Tuning an antibody Fv against a DUF4258 domain-containing protein

The starting design is an antibody Fv that meets its target, a DUF4258 domain-containing protein (possibly just one domain of it), with all three VH CDR loops and CDR-L3 of VL.

Target: MVIMSIILKITKHADDKRRLEGISINQIKTAIKRGSIIKQTDGYLAHYSYIKVAYKKIGKGVYKIKTVFVD

Starting design: VH: QVQLVESGGGVVKPGGSLRVSCVVSGFTISENVMHWVRQAPGKGLEWVSSIPDGDGNTNYAESVKGRFTISRDNAKNSLYLQMNSLRAEDTAVYYCARIGRRGGSYSFLDPWGQGTLVTVSS VL: QAVVTQPPSVSGAPGQRVIISCTGSGSEYDGDSKVHWYQQLPGTAPKLLIYGNNKRPSGVPDRFSGSKSGTSASLAITGLQAEDEADYYCQSRLPAQRLVFGGGTKLTVL

Predicted complex (target, then binder):
């Protein structure tokens, strides 16, 4: 099995929220790779540390980041 | 057992510098969001600074920005607060504290250290 | 900009009920954020009392309870005891891992 790099396509909304919270791109990738993943109606919710990431898979190793938030 | 122990407090002149430390046991500091909170004698709690786990940004209260630096040493499992250009109003007990990990909530502090006193006096 | 306001003091007789309020305001204050409470006994560090608006950690008696509605939260203490004489702080979060504390409330047991 080949482990692929993660490519993020971050919406303006998610980018604005992550910048407001001081959340790095690497923290988002870590949440997707190592977090607890909950399937949702139209995507996934990853939870890692204090971070929650709502995302969709749009290709192999390619994720659309819909939003980022904290508790 | 989880424990946080602050040290390095003492008396320092205005304009001076001091570093306070917090040694933790029972958890890995690099995997946790850590905070400094201070309390001037007879006054309330004032948030000072935070350092997130991972490579997120450190943050500071406006009153200390540019003068204080939060950091950690993962090998020593220790948190630091470097305090420069100290003023009389920085006199306080300085507590380290960890963001709690209960019920999916990550916005409260548990546990707290015992505190270390910093006195800025001529 | 965020301000969290608590009454400076409250008092009650043993066995009575007291309520300590916590009201947030300001442009950065999020009324949907959780509110947490700390007890600080004289000469000691603060200790978590209530988290997530209304949850008690192990070891906190059930006579302590929390509630929240919008930007206002409350800590209720029933069956007041002498050992409850302490300072009480509410706390909320702000963006970027910042925290804001209320000014604190001194509880006196008469």
């Amino acid at each position: 099995m080949v482990i692929m790099s993660i490519i993020l396509k971050i919406t303006k909304h998610a980018d604005d929220k992550r910048r407001l919270e001081g959340i790095s791109i690497n923290q988002i990738k870590t949440a997707i790779k190592r977090g607890s993943i909950i399937k949702q109606t139209d995507g996934y919710l990853a939870h890692y540390s204090y971070i929650k990431v709502a995302y969709k898979k749009i290709g192999k190793g390619v994720y659309k980041i819909k939003t980022v938030f904290v508790d | 057992q989880v424990q946080l122990v602050e040290s390095g407090g003492g008396v320092v002149k205005p304009g001076g510098s001091l570093r306070v430390s917090c040694v933790v046991s029972g958890f890995t500091i690099s995997e946790n969001v850590m905070h400094w909170v201070r309390q001037a004698p007879g006054k309330g709690l004032e948030w000072v600074s935070s350092i997130p786990d991972g490579d997120g940004n450190t943050n500071y209260a406006e009153s200390v920005k540019g003068r204080f630096t939060i950091s950690r040493d993962n090998a020593k499992n220790s948190l630091y607060l470097q305090m420069n250009s100290l003023r009389a109003e920085d006199t306080a007990v300085y507590y380290c504290a960890r963001i709690g990990r209960r019920g999916g909530s990550y916005s409260f502090l548990d546990p707290w250290g015992q505190g270390t006193l910093v006195t800025v006096s001529s | 900009q965020a301000v969290v306001t608590q009454p400076p003091s409250v008092s009650g007789a043993p066995g009575q009920r007291v309520i300590i309020s916590c009201t947030g305001s300001g442009s950065e204050y999020d009324g949907d954020s959780k509110v947490h409470w700390y007890q600080q006994l004289p000469g000691t560090a603060p200790k978590l009392l209530i988290y997530g608006n209304n949850k008690r950690p192990s070891g906190v008696p059930d006579r302590f309870s929390g509630s929240k509605s919008g930007t206002s939260a409350s800590l209720a203490i029933t069956g007041l005891q002498a050992e409850d004489e302490a300072d009480y702080y509410c706390q909320s979060r702000l963006p970027a891992q910042r925290l804001v504390f209320g000014g604190g409330t001194k509880l006196t047991v008469l």

Residues are numbered sequentially along each chain, and antibody residues are marked VH or VL. No binding data were collected; every structure and effect here comes from computational prediction.

Target Y50 sits in a loop, surrounded by VH V33, P52 and Y106 and VL Q97. CDR-H2 hydrogen-bonds to target G22, S24, N26 and S49, while CDR-H3 reaches target H47 and the C-terminal D71. CDR-L3 lies against the helical target residues L20 and E21, where VL R93 forms a salt bridge. Each mutant carries one swap and is compared with the template, meaning the best design so far.

1. VH S107N lengthens a CDR-H3 serine that hydrogen-bonds to target D71. Following the swap, the complex shows impaired predicted binding, and the template stays. The mutant has no reliable pose to inspect. Asparagine can also donate hydrogen bonds, so the trouble may be its extra bulk or different reach.

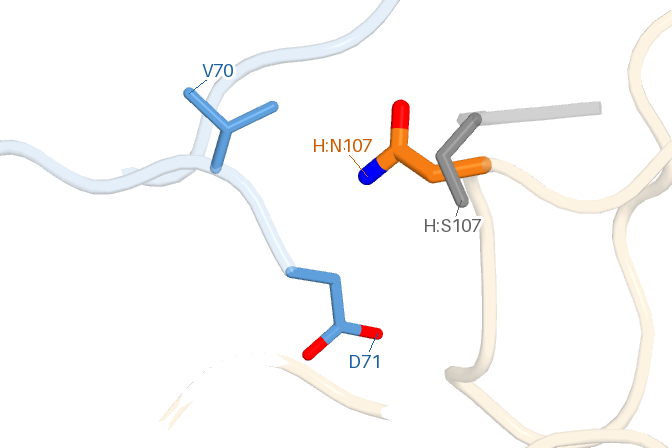
VH S107N beside target V70 and D71, with the old side chain in gray, the new one in orange and target residues in blue. In every panel, a dashed line is a polar contact in that particular model; the text counts only contacts that most of the models share.

2. VH P52Y puts a large aromatic in place of a CDR-H2 proline that rests against target Y50. The mutant is predicted to bind less strongly than the template and is dropped. Its placement is uncertain, but proline's compact, rigid ring probably suits this spot in a way tyrosine cannot copy.

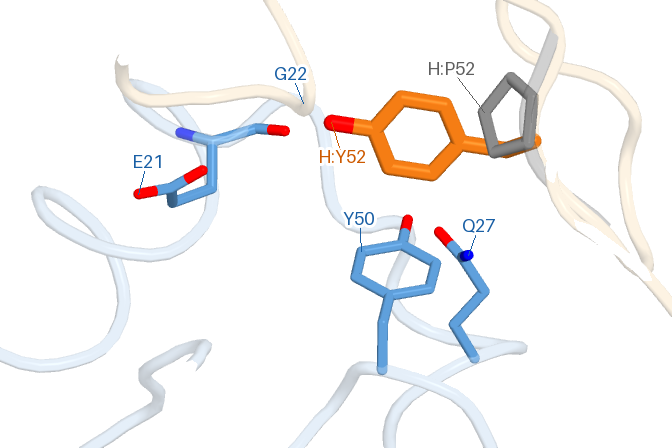
VH P52Y overlaid on the template's pose, with target E21, G22, Q27 and Y50.

3. VH D53P removes a CDR-H2 aspartate that hydrogen-bonds to target S49. The result is a predicted gain in affinity, and this mutant becomes the template. P53 sits against target Y50, and its backbone hydrogen-bonds to target Q27. The VH E31 backbone takes over bonding to S49, while VL R93 loses its contact with target V70. The likely benefit is another nonpolar surface for Y50, perhaps with a stiffer loop.

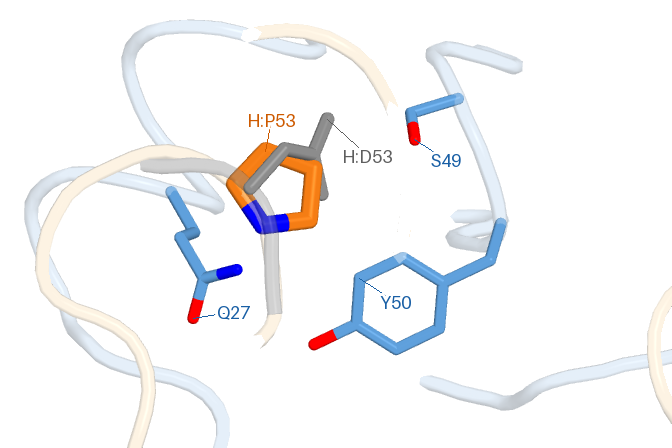
VH D53P with target Q27, S49 and Y50.

4. VL P95V replaces the CDR-L3 proline lying against target L20. In the prediction, this mutant performs worse than the template, so proline stays. Valine touches both L20 and E21 on the target, and VL R93 regains target V70. Those extra contacts don't explain the loss; proline may be helping to hold the loop's shape.

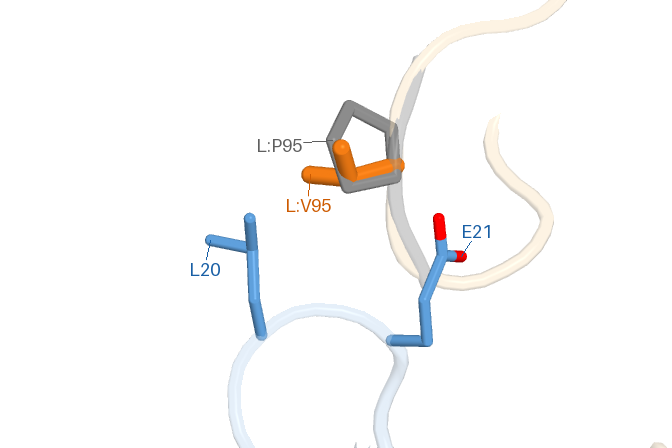
VL P95V with target L20 and E21.

5. VH R101I exchanges a CDR-H3 arginine, which has no consistent contact with the target, for a branched hydrophobe. Modelled binding is essentially unchanged, and the swap is not kept. Isoleucine finds no steady partner either, though VL R93 again reaches target V70. The charge at position 101 seems to matter little to this interface.

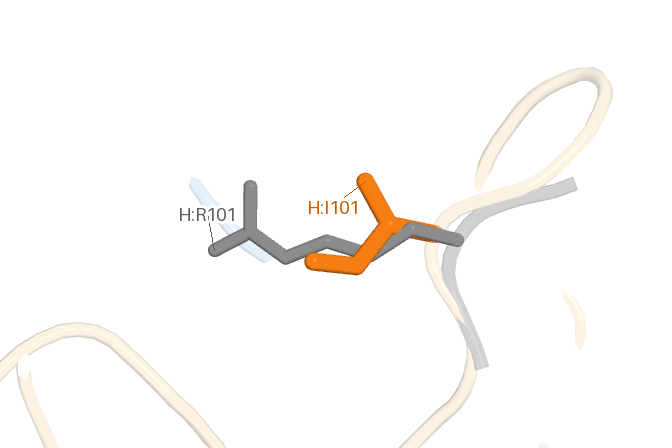
VH R101I, with no target residue near enough to draw.

6. VH P52L returns to the proline beside target Y50, this time with a flexible aliphatic side chain. The mutant is expected to bind far less strongly than the template and is set aside, with no dependable pose. Both tyrosine and leucine fall short here, which suggests that hydrophobicity alone cannot replace proline's small size or backbone constraint.

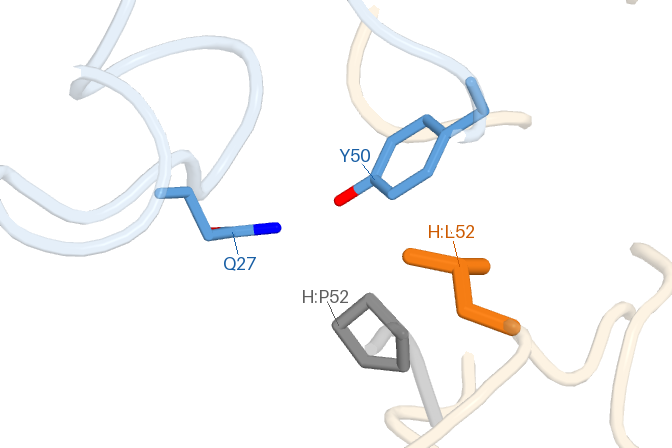
VH P52L with target Q27 and Y50.

7. VH S105F puts an aromatic ring on a CDR-H3 position that only grazes target D71 in the current template. Predicted affinity is about level, and serine stays. Phenylalanine makes no lasting target contact, while VL R93 picks up target V70. There appears to be room for the ring but little for it to lean on.

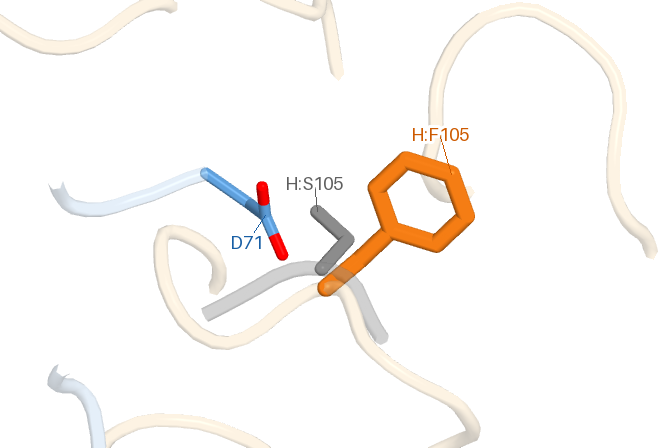
VH S105F with target D71.

8. VH D55N neutralizes the CDR-H2 aspartate that hydrogen-bonds to target S24 and N26. Against the target, the mutant is predicted to perform far worse than the template, and it is discarded. No trustworthy pose emerges. The two side chains are nearly the same size, so the likely issue is chemistry: a carboxylate accepts hydrogen bonds at both oxygens, whereas the amide turns one of them into a donor group and loses the charge.

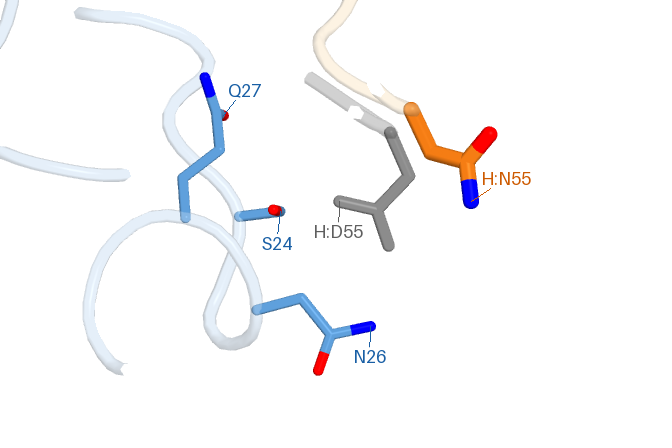
VH D55N with target S24, N26 and Q27.

9. VL R93K substitutes lysine for the CDR-L3 arginine that forms a salt bridge with target E21. After this swap, computed binding is about the same, and the template keeps arginine. Lysine makes the same salt bridge, so either long, positive side chain seems able to serve.

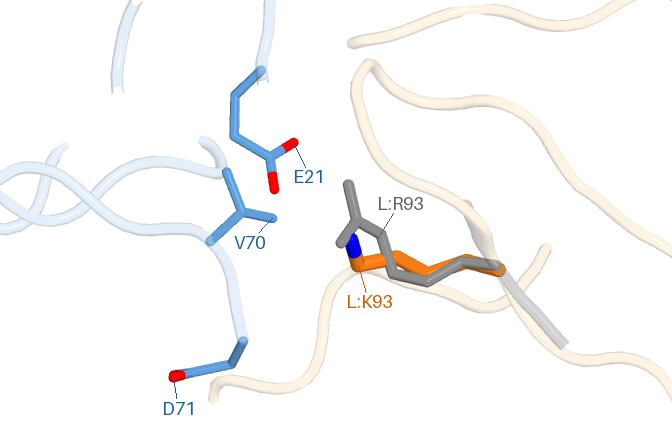
VL R93K with target E21, V70 and D71.

10. VL R93L gives that same partner of target E21 an uncharged, aliphatic side chain. The mutant is predicted to bind much more weakly than the template and is not carried forward. Its position on the target is unresolved. Leucine cannot form a salt bridge, and set beside the lysine result, this points to the charge as the important feature.

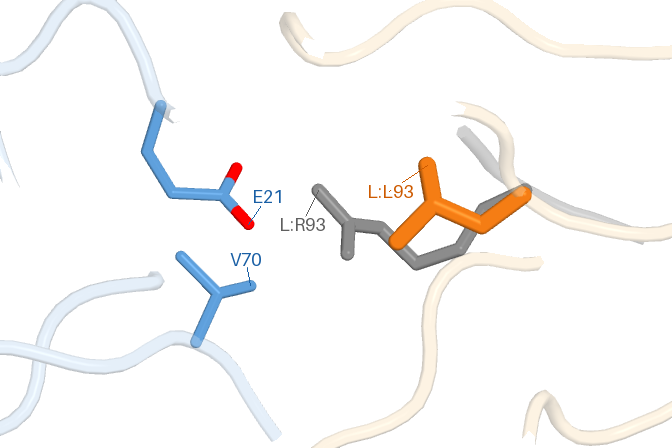
VL R93L superimposed on the template's pose, with target E21 and V70.

11. VH G104S adds a small polar side chain to a CDR-H3 glycine that just brushes target D71. The prediction is roughly equal affinity, so glycine remains. Serine makes only glancing contact with target K52 and D71, probably too little to matter.

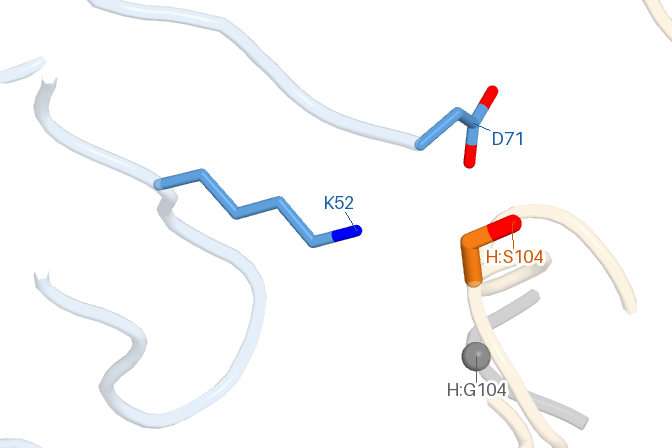
VH G104S with target K52 and D71.

12. VH D55Y places a bulky aromatic where aspartate bonds to target S24 and N26. This mutant fares far worse than the template in the model and is dropped, without a settled pose. Crowding may contribute, but the similarly sized asparagine also loses heavily in place of aspartate, so the missing carboxylate is the simplest shared explanation.

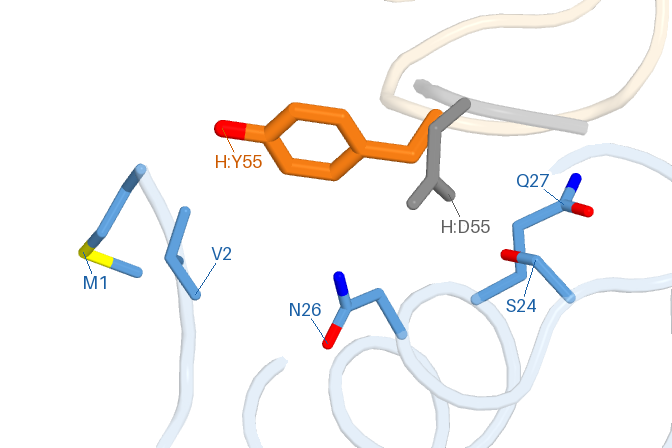
VH D55Y with target S24, N26 and Q27, along with M1 and V2.

13. VL Q97E puts a negative charge on the CDR-L3 glutamine that lies against target Y50. With this swap, predicted binding is severely impaired, and glutamine stays. The complex cannot be placed with confidence. Since the shape hardly changes, the cost may come from burying a carboxylate beside Y50, on a loop that also faces the acidic target E21.

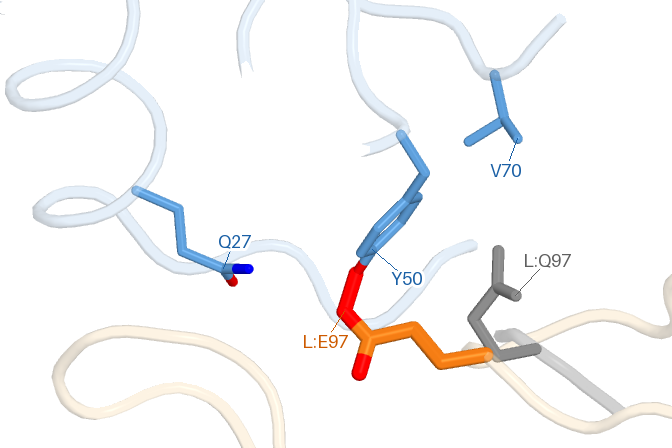
VL Q97E with target Q27, Y50 and V70.

14. VH I99Q makes a residue at the base of CDR-H3 polar; the isoleucine only skims target Y50. The mutant is expected to bind less strongly than the template and is not adopted. Glutamine skims Y50 too, while VH R101 gains a hydrogen bond and packing with target H47, and VH Y106 packs against target D71. These additions don't account for the loss. Isoleucine may support the loop from within.

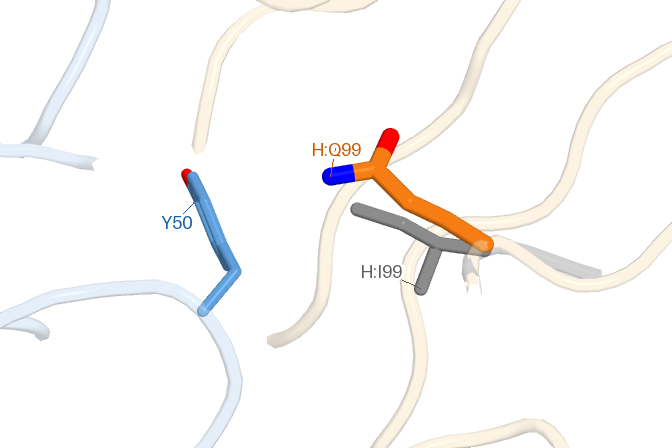
VH I99Q with target Y50.

15. VH V33A trims the CDR-H1 valine that presses against target Y50. Predicted affinity falls sharply, so valine is retained. The mutant gives no firm pose, but removing two methyl groups plausibly leaves a gap next to the tyrosine ring.

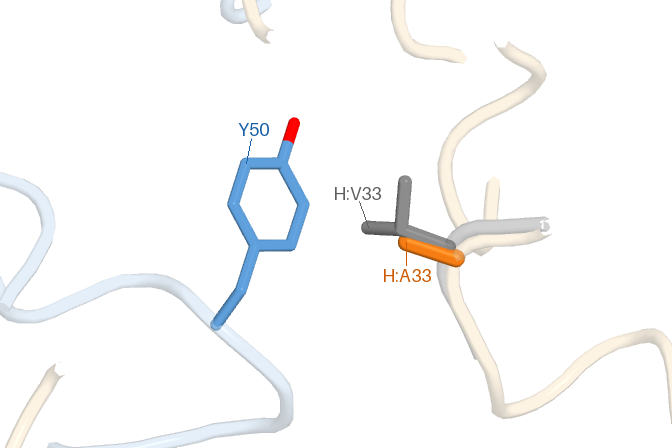
VH V33A laid over the template's pose, with target Y50.

16. VL R93W trades the arginine paired with target E21 for tryptophan. The mutant's modelled performance is far worse than the template's, and arginine stays. Again there is no reliable pose. Of the replacements here, only lysine holds level, so a large surface apparently cannot stand in for a positive charge.

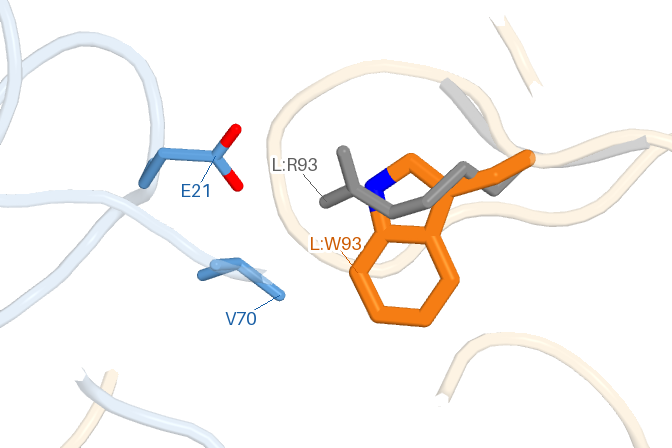
VL R93W overlaid on the template's pose, with target E21 and V70.

17. VH G56V adds a branched side chain to a CDR-H2 glycine in light contact with target G22, S24 and Q27. Predicted binding is about unchanged, and the swap is left out. Valine has no steady target contact, but the hydrogen bonds rearrange. VH N57 gains one to the target G22 backbone, VH G104 to target K52 and VH S105 to target D71. Meanwhile VH E31, P53 and D55 lose theirs to target S49, Q27 and S24, respectively. The gains and losses may simply cancel.

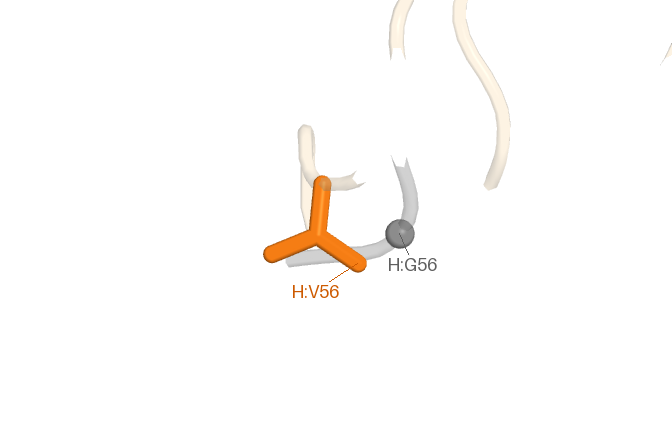
VH G56V with the template laid onto the mutant's pose and no target residue near enough to draw.

18. VH N57L replaces a CDR-H2 asparagine that rests on target G22 and shares a backbone-to-backbone hydrogen bond with it. The mutant is predicted to bind far more strongly than the template and takes its place. Leucine keeps both interactions, so the contacts alone don't explain the gain. Because the hydrogen bond needs no side chain, a nonpolar one may cover the exposed glycine at a lower cost in shed water than an amide.

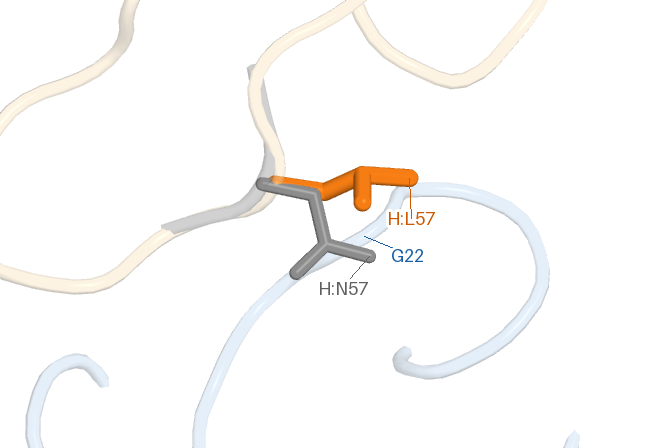
VH N57L with target G22.

The best design overall carries VH D53P and VH N57L. It is predicted to bind far better than the starting design, with moderate confidence in the modelled interface.

Final design: VH: QVQLVESGGGVVKPGGSLRVSCVVSGFTISENVMHWVRQAPGKGLEWVSSIPPGDGLTNYAESVKGRFTISRDNAKNSLYLQMNSLRAEDTAVYYCARIGRRGGSYSFLDPWGQGTLVTVSS VL: QAVVTQPPSVSGAPGQRVIISCTGSGSEYDGDSKVHWYQQLPGTAPKLLIYGNNKRPSGVPDRFSGSKSGTSASLAITGLQAEDEADYYCQSRLPAQRLVFGGGTKLTVL

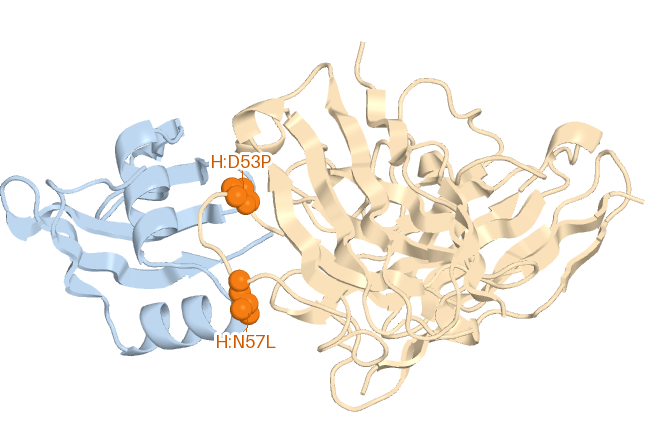
The whole final complex, with the target in pale blue, the Fv in pale orange and the side chains that differ from the start as orange spheres.

So what does this target want? The predictions favor a snug, uncharged setting for target Y50: valine at VH 33, prolines at VH 52 and 53, and neutral glutamine at VL 97. VH Y106 also lies against Y50, though it is never varied. Around that center, they favor a carboxylate at VH 55 for target S24 and N26, arginine or lysine at VL 93 for target E21, and leucine over asparagine at VH 57, where the backbone pairs with target G22.

The predictions also prefer to keep VL P95 against target L20, VH I99 at the base of CDR-H3 and, judging from the starting design, the small VH S107. The swaps tried at VH 56, 101, 104 and 105 make little difference. The changes to avoid, by these predictions, are enlarging VH P52, shrinking VH V33, making VL 97 acidic and removing the charge from either VH 55 or VL 93.